Researcher: The target is a DUF6950 family protein from Enterobacterales: MEIQVMNKRTRIQHLLAHAEEVLSKPYELGTNDCNIIVVRAIDILCDTEYTPIAYGQYSTVKDGLQIFKDNGYEDLEDLVSKHGVITEFPVIGDIMIDNLNASIVLNDVILAVNHTTKQFEVKRLSEYRDKVFYTIKG

The starting nanobody, numbered sequentially, is: DVQLVESGGGLVQPGGSLRLSCAASESISNIPLMAWYRQGPGEQRELVAVIWRNGITYYADSVKGRFTISRDNAKNMVYLLMSNLRPEDTAVYYCNRVDDGPWGQGTQVTVSS

Modelled complex:
Amino acid sequence: MEIQVMNKRTRIQHLLAHAEEVLSKPYELGTNDCNIIVVRAIDILCDTEYTPIAYGQYSTVKDGLQIFKDNGYEDLEDLVSKHGVITEFPVIGDIMIDNLNASIVLNDVILAVNHTTKQFEVKRLSEYRDKVFYTIKG
Amino acid sequence: DVQLVESGGGLVQPGGSLRLSCAASESISNIPLMAWYRQGPGEQRELVAVIWRNGITYYADSVKGRFTISRDNAKNMVYLLMSNLRPEDTAVYYCNRVDDGPWGQGTQVTVSS
Repeated sequence: MEIQVMNKRTRIQHLLAHAEEVLSKPYELGTNDCNIIVVRAIDILCDTEYTPIAYGQYSTVKDGLQIFKDNGYEDLEDLVSKHGVITEFPVIGDIMIDNLNASIVLNDVILAVNHTTKQFEVKRLSEYRDKVFYTIKG
Repeated sequence: DVQLVESGGGLVQPGGSLRLSCAASESISNIPLMAWYRQGPGEQRELVAVIWRNGITYYADSVKGRFTISRDNAKNMVYLLMSNLRPEDTAVYYCNRVDDGPWGQGTQVTVSS
């Protein structure tokens, strides 16, 4: 039996490596945007294959939404809700949803887009306490 | 598990400087994110600074401009250079790999005249 379930700490380390990559690139629809960073996080946490379906496949917000609809989801939050449950107490590895924005909880920080600079920035999680958070079930 | 041992704390006067060290039991070159936390008397543990493997950093507002986090992957060390220390920086300082792993003993920093 070659299949080995990766333990949670190893998945969290892969998630942190993903966040490092996100921070090293400019924001870009279809390759480094809220959809891509979240579906990749779910792939890491749940061993799903959403990233190949979406990465590099759109360059507008509307076309990005259509990829979710073509695959049976209303939007990104709908996809997230199939893999997790709402939590009032976000921890590392959870997903933040804020209307059309989304991010990954990284300890006491999250990633946020600065639309002026077109970069992701590290922000304090406490600034987002009124948003919706999902704990992802792998 | 990676074991982390903090050192370099001590008693220092306001305005002084101190360098904290964190020695890891295993290579940190594959650990994406390292961090320093602190816990003052009667307070909850709080994030002070983080550093990614690629050198990206984040600092709590209370220490920005005064503290510098760094990592030396070849020596398996993480450092926190603290300058212009204030009494409110008094705390036990902890190093961690930013996961749900165990905490070390920490190193005490006391800023007092």

Modeller: Every structure and outcome here is a computed prediction, with no lab measurement behind it.

Researcher: What do the binder edits P32L and G101Q do?

Modeller: Computed binding drops sharply. Pro32 in CDR1 rests against the target's helical Gln13, Leu16 and Ala17, while Gly101 in CDR3 grazes its Arg9. The candidate has no reliable placement, so neither larger side chain can be singled out.

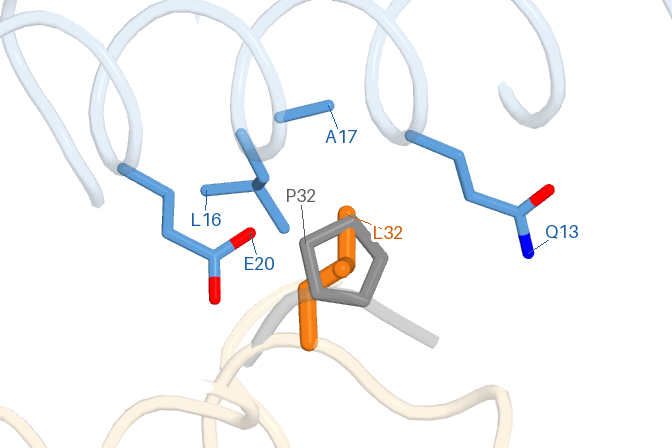
P32L beside target Gln13, Leu16, Ala17 and Glu20, with the old side chain gray, the new orange and the target blue. Dashes in these pictures mark polar contacts in a single prediction; the description keeps to bonds found in a majority of the models.

Researcher: And I56Y with D99E?

Modeller: A predicted loss. In CDR2, Tyr56 keeps isoleucine's contact with target Leu23 and adds packing and a backbone hydrogen bond at target Val122. But CDR3's Glu99 loses aspartate's salt bridge to target Arg9 and hydrogen bond to Gln13, which may outweigh that.

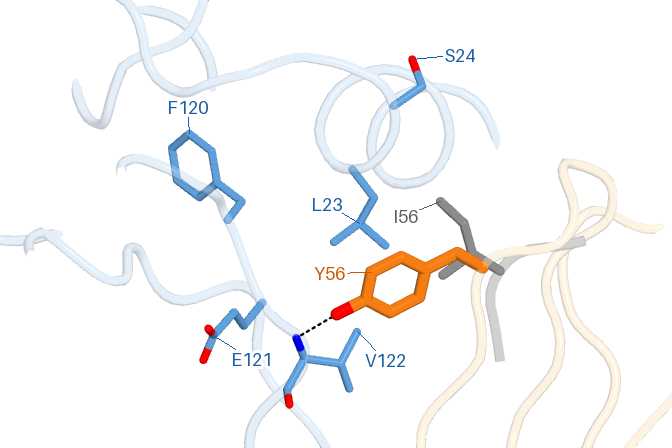
I56Y near target Leu23 and Val122.

Researcher: What about W52F and I56G?

Modeller: The calculation strongly disfavors them. The parent's Trp52, in CDR2, hydrogen-bonds to the target's Leu16 backbone and lies against Glu20, Leu23 and Val122. Shrinking both residues may strip too much nonpolar surface, though the candidate's placement is too uncertain to tell.

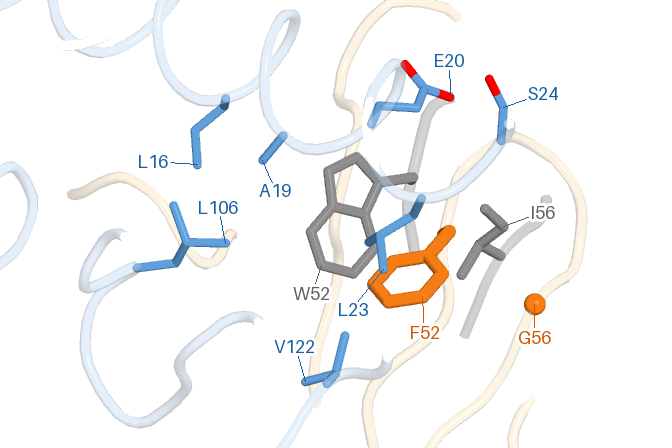
W52F and I56G near target Leu16, Glu20, Leu23 and Val122.

Researcher: R53S with G101D?

Modeller: Much less likely to bind, by the model, and no dependable pose emerges. Serine cannot replace the salt bridge from CDR2's Arg53 to target Glu20, but Asp101 may also contribute.

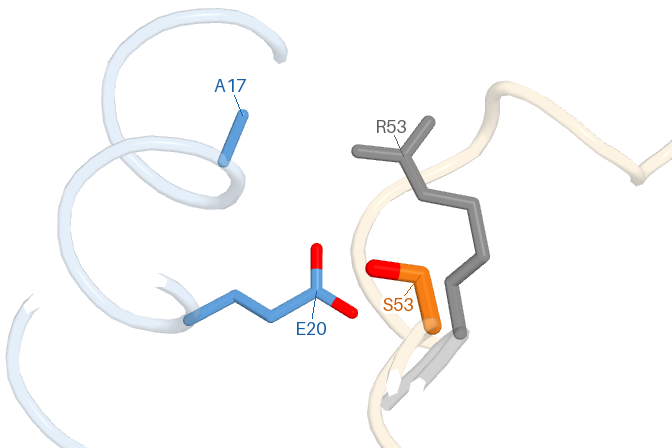
R53S, overlaid on the parent's pose, beside target Ala17 and Glu20.

Researcher: How do N54I and P102V fare?

Modeller: Computed binding goes down. CDR2's Ile54 keeps asparagine's packing and backbone hydrogen bond with target Glu20, while CDR3's Val102 loses a faint touch on target Arg9. Elsewhere, binder Leu33 leaves target Leu16, but binder Asp100 pairs with Arg9. These mixed changes give no clear explanation.

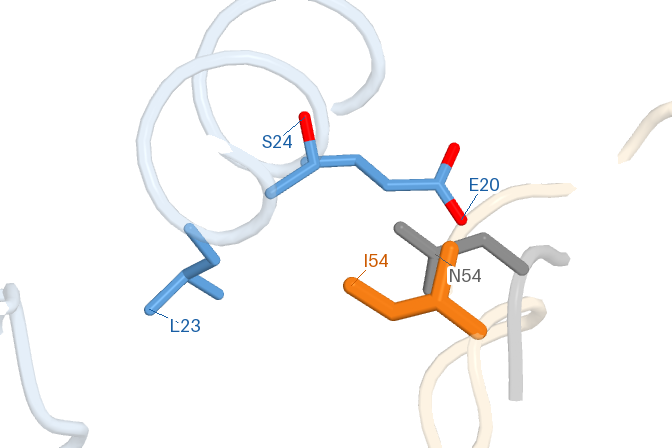
N54I beside target Glu20, Leu23 and Ser24.

Researcher: Suppose W52F is paired with I56Y?

Modeller: That gives a large predicted gain and becomes the parent. Phe52 gives up tryptophan's hydrogen bond and sits against target Ala19, Glu20 and Leu23. Tyr56 covers target Leu23 and Val122, bonding to the latter's backbone. Each edit lost with a different partner, so the rings may complement each other, the smaller ceding Val122 to tyrosine.

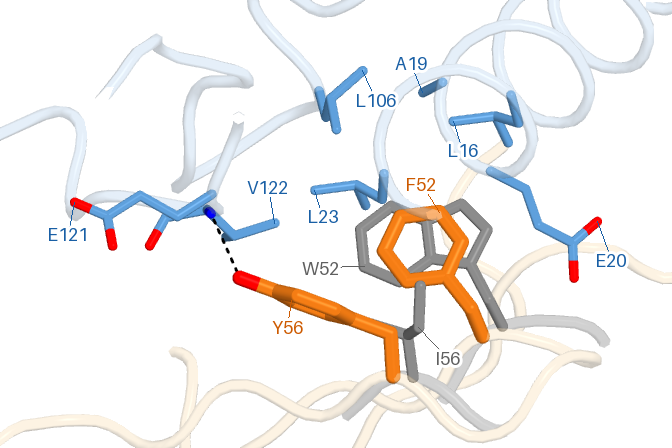
W52F and I56Y among target Ala19, Glu20, Leu23 and Val122.

Researcher: What if the hydroxyl switches rings, with F52Y and Y56F?

Modeller: The candidate is predicted to bind far worse. The pose changes, with both rings leaving target Leu23 for the strand residues Val109 and Val122. Phe56 cannot make tyrosine's hydrogen bond, suggesting that hydroxyl placement matters.

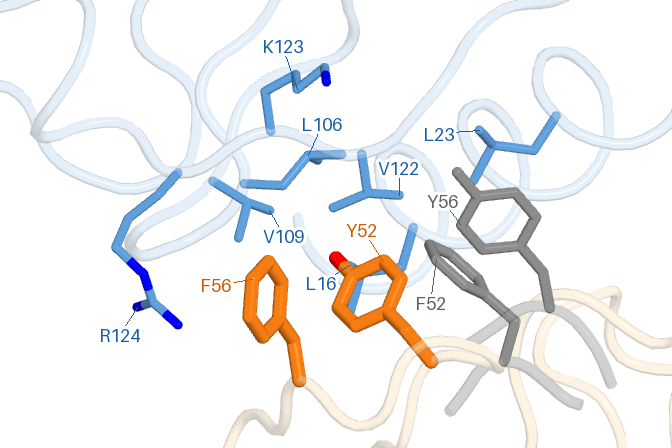
F52Y and Y56F with target Leu23, Val109, Val122 and Arg124.

Researcher: In CDR1, what about P32V and L33V?

Modeller: Computed binding goes up, and both carry forward. Val32 retains proline's contacts with target Leu16 and Ala17 and adds Glu20. Val33 touches Leu16 as leucine did, and binder Phe52 now reaches target Val122. Compact, branched side chains may seat better against this helix.

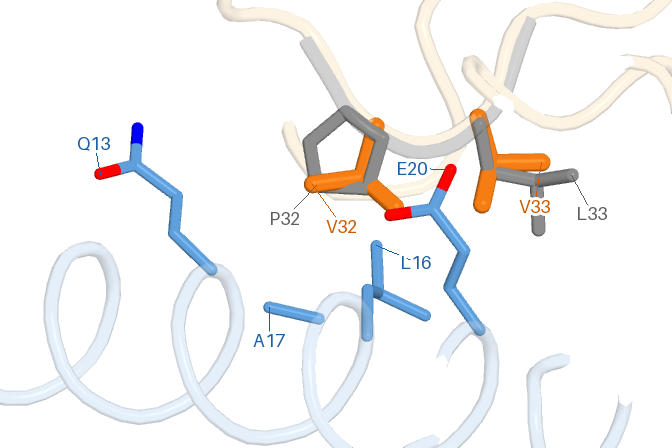
P32V and L33V against target Leu16, Ala17 and Glu20.

Researcher: N54L together with Y56W?

Modeller: A large predicted loss. Leu54 lacks the polar side chain with which asparagine bonds to the target's Glu20 backbone. Trp56 keeps target Leu23 but loses Val122 altogether, and binder Asp100's salt bridge to target Arg9 disappears. Added hydrophobic bulk seems a poor substitute for these polar links.

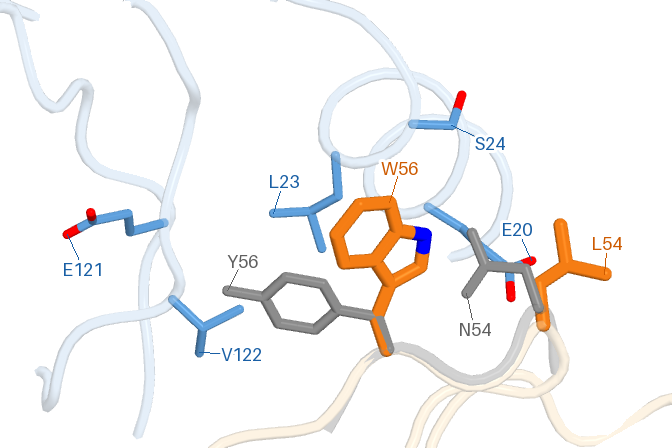
Y56W and N54L near target Glu20, Leu23 and Val122.

Researcher: And V98L with D100G in CDR3?

Modeller: The calculation favors this candidate, making it the parent. Valine touches only Asn107 in a target loop, whereas the longer Leu98 also reaches Leu106 and hydrogen-bonds to Asn107 through its backbone. Gly100 trades a salt bridge for a backbone hydrogen bond to target Arg9, perhaps helped by glycine's flexibility. Binder Tyr37 loses its bond to Asn107, apparently at tolerable cost.

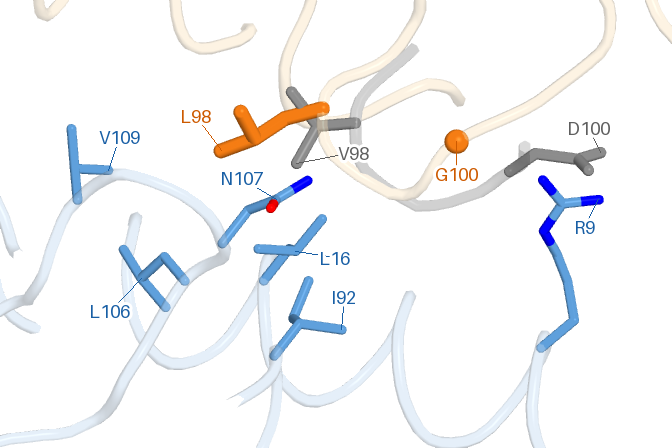
V98L and D100G near target Arg9, Leu106 and Asn107.

Researcher: What happens with F52Y and L98V?

Modeller: It is predicted to bind worse. Tyr52 keeps target Glu20 and Leu23 but loses Ala19 and Val122, so a hydroxyl may fit this largely nonpolar patch poorly. Val98 touches target Leu16 but loses Leu106 and the bond to Asn107.

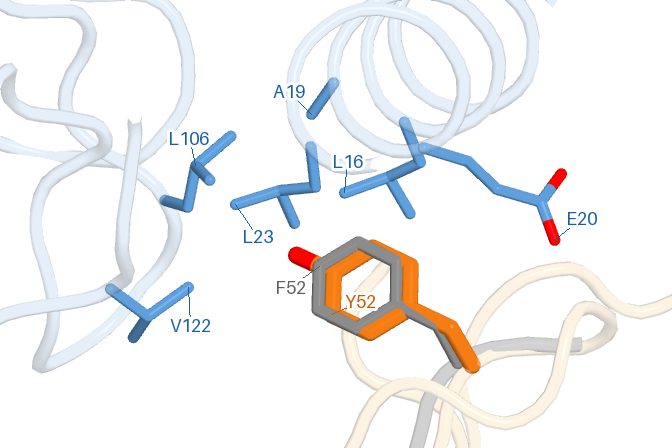
F52Y among target Ala19, Glu20, Leu23 and Val122.

Researcher: And L98V with Y56V?

Modeller: The model makes it less likely to bind. Val56 reaches only target Leu23. Val98 bonds to target Asn107 here, yet again misses Leu106. Both valines seem too short to span their sites.

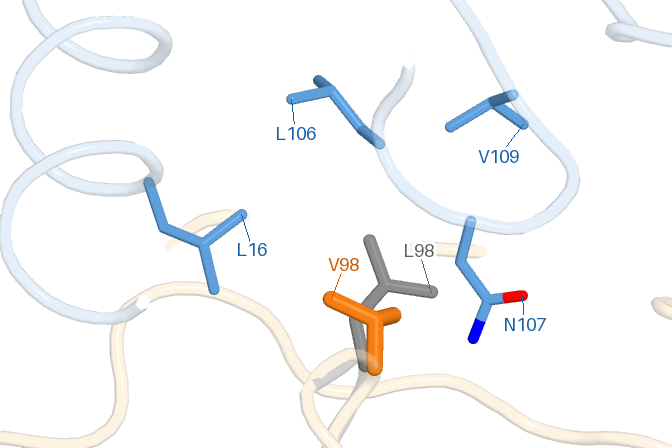
L98V near target Leu16, Leu106 and Asn107.

Researcher: Y56E and G100A?

Modeller: Computed binding falls steeply. Glu56 puts a charge beside the target's nonpolar Leu23 and loses Val122, as does binder Phe52. Ala100 lacks glycine's bond to target Arg9. Either edit could be responsible.

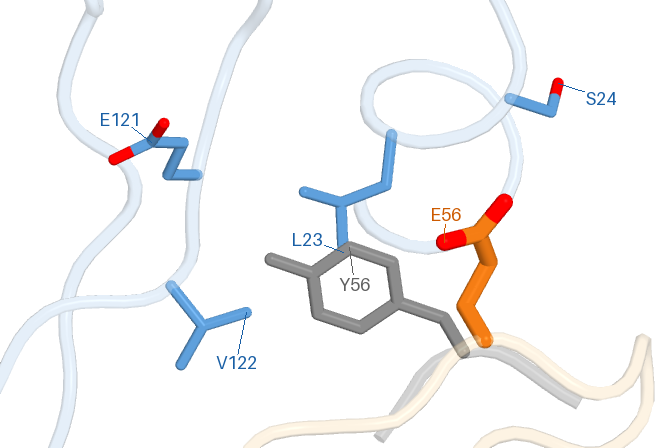
Y56E near target Leu23 and Val122.

Researcher: What about restoring two starting residues, with V32P and Y56I?

Modeller: That is heavily disfavored by the calculation. Pro32 loses target Glu20, Ile56 loses Val122, and binder Leu98 gives up Leu106 and its Asn107 bond, suggesting that the loops depend on each other for seating.

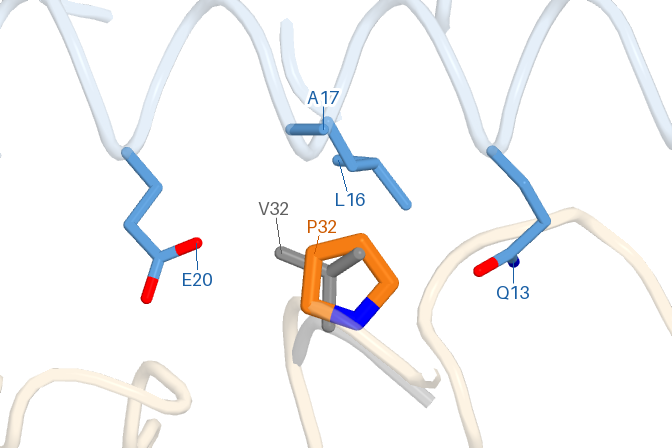
V32P beside target Leu16, Ala17 and Glu20.

Researcher: F52D with G100W?

Modeller: The predicted loss is large, with no trustworthy pose. Aspartate would replace a well-packed ring with negative charge near target Glu20, and tryptophan might crowd Arg9 where glycine bonds to it, but both explanations are inferences.

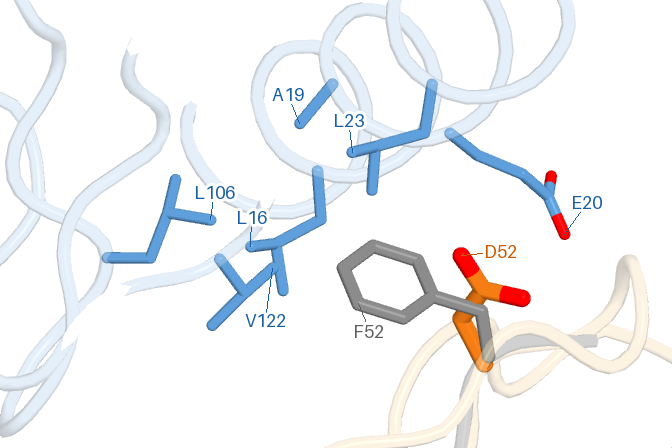
F52D, overlaid on the parent's pose, near target Ala19, Glu20, Leu23 and Val122.

Researcher: How about V33L and D99A?

Modeller: Predicted binding is much worse. Leu33 still touches target Leu16, but Ala99 forfeits the Arg9 salt bridge and only brushes target Ile12, Leu16 and Ile92. The missing charge is the likelier cause, since the Glu99 candidate also lost that bridge and fared worse.

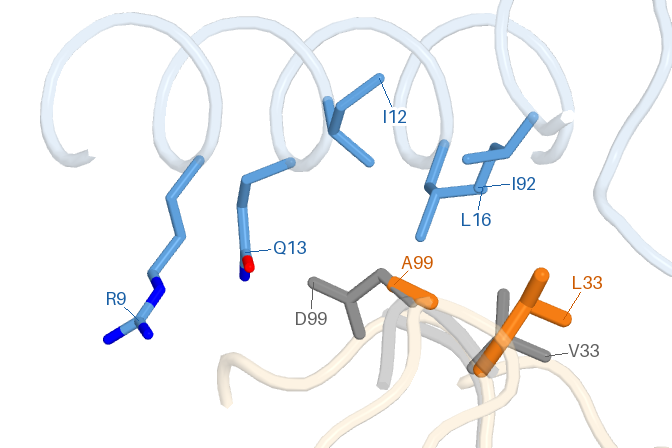
D99A and V33L near target Arg9, Ile12, Leu16 and Ile92.

Researcher: Which design comes out best overall?

Modeller: The one carrying P32V, L33V, W52F, I56Y, V98L and D100G. It has a confidently modelled interface and is predicted to bind far better than the start: DVQLVESGGGLVQPGGSLRLSCAASESISNIVVMAWYRQGPGEQRELVAVIFRNGYTYYADSVKGRFTISRDNAKNMVYLLMSNLRPEDTAVYYCNRLDGGPWGQGTQVTVSS

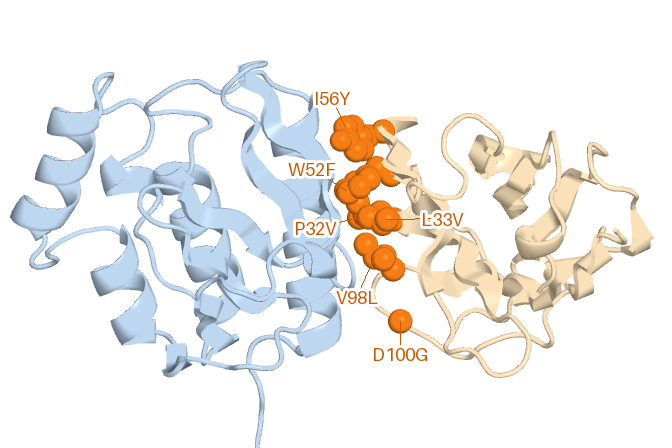
The final complex, with the target pale blue, the binder pale orange and changed side chains as orange spheres.

Researcher: So what does this target want from a binder?

Modeller: The predictions favor nonpolar packing held in place by specific polar links, though paired edits leave individual credit uncertain. In CDR2, they favor Phe52 over target Ala19, Leu23 and Val122, Tyr56 bonding to the Val122 backbone, and Arg53 and Asn54 engaging Glu20. The unedited Tyr58 covers target Val109 and Val122. In CDR1, compact valines at 32 and 33 suit the helix around target Leu16. In CDR3, Leu98 is long enough to reach target Leu106, while Asp99 and Gly100 hold Arg9.

They argue against a hydroxyl or negative charge at binder position 52, replacing Tyr56, nonpolar residues at 54, shortening Leu98, enlarging Gly100, or losing the salt bridges at 53 and 99.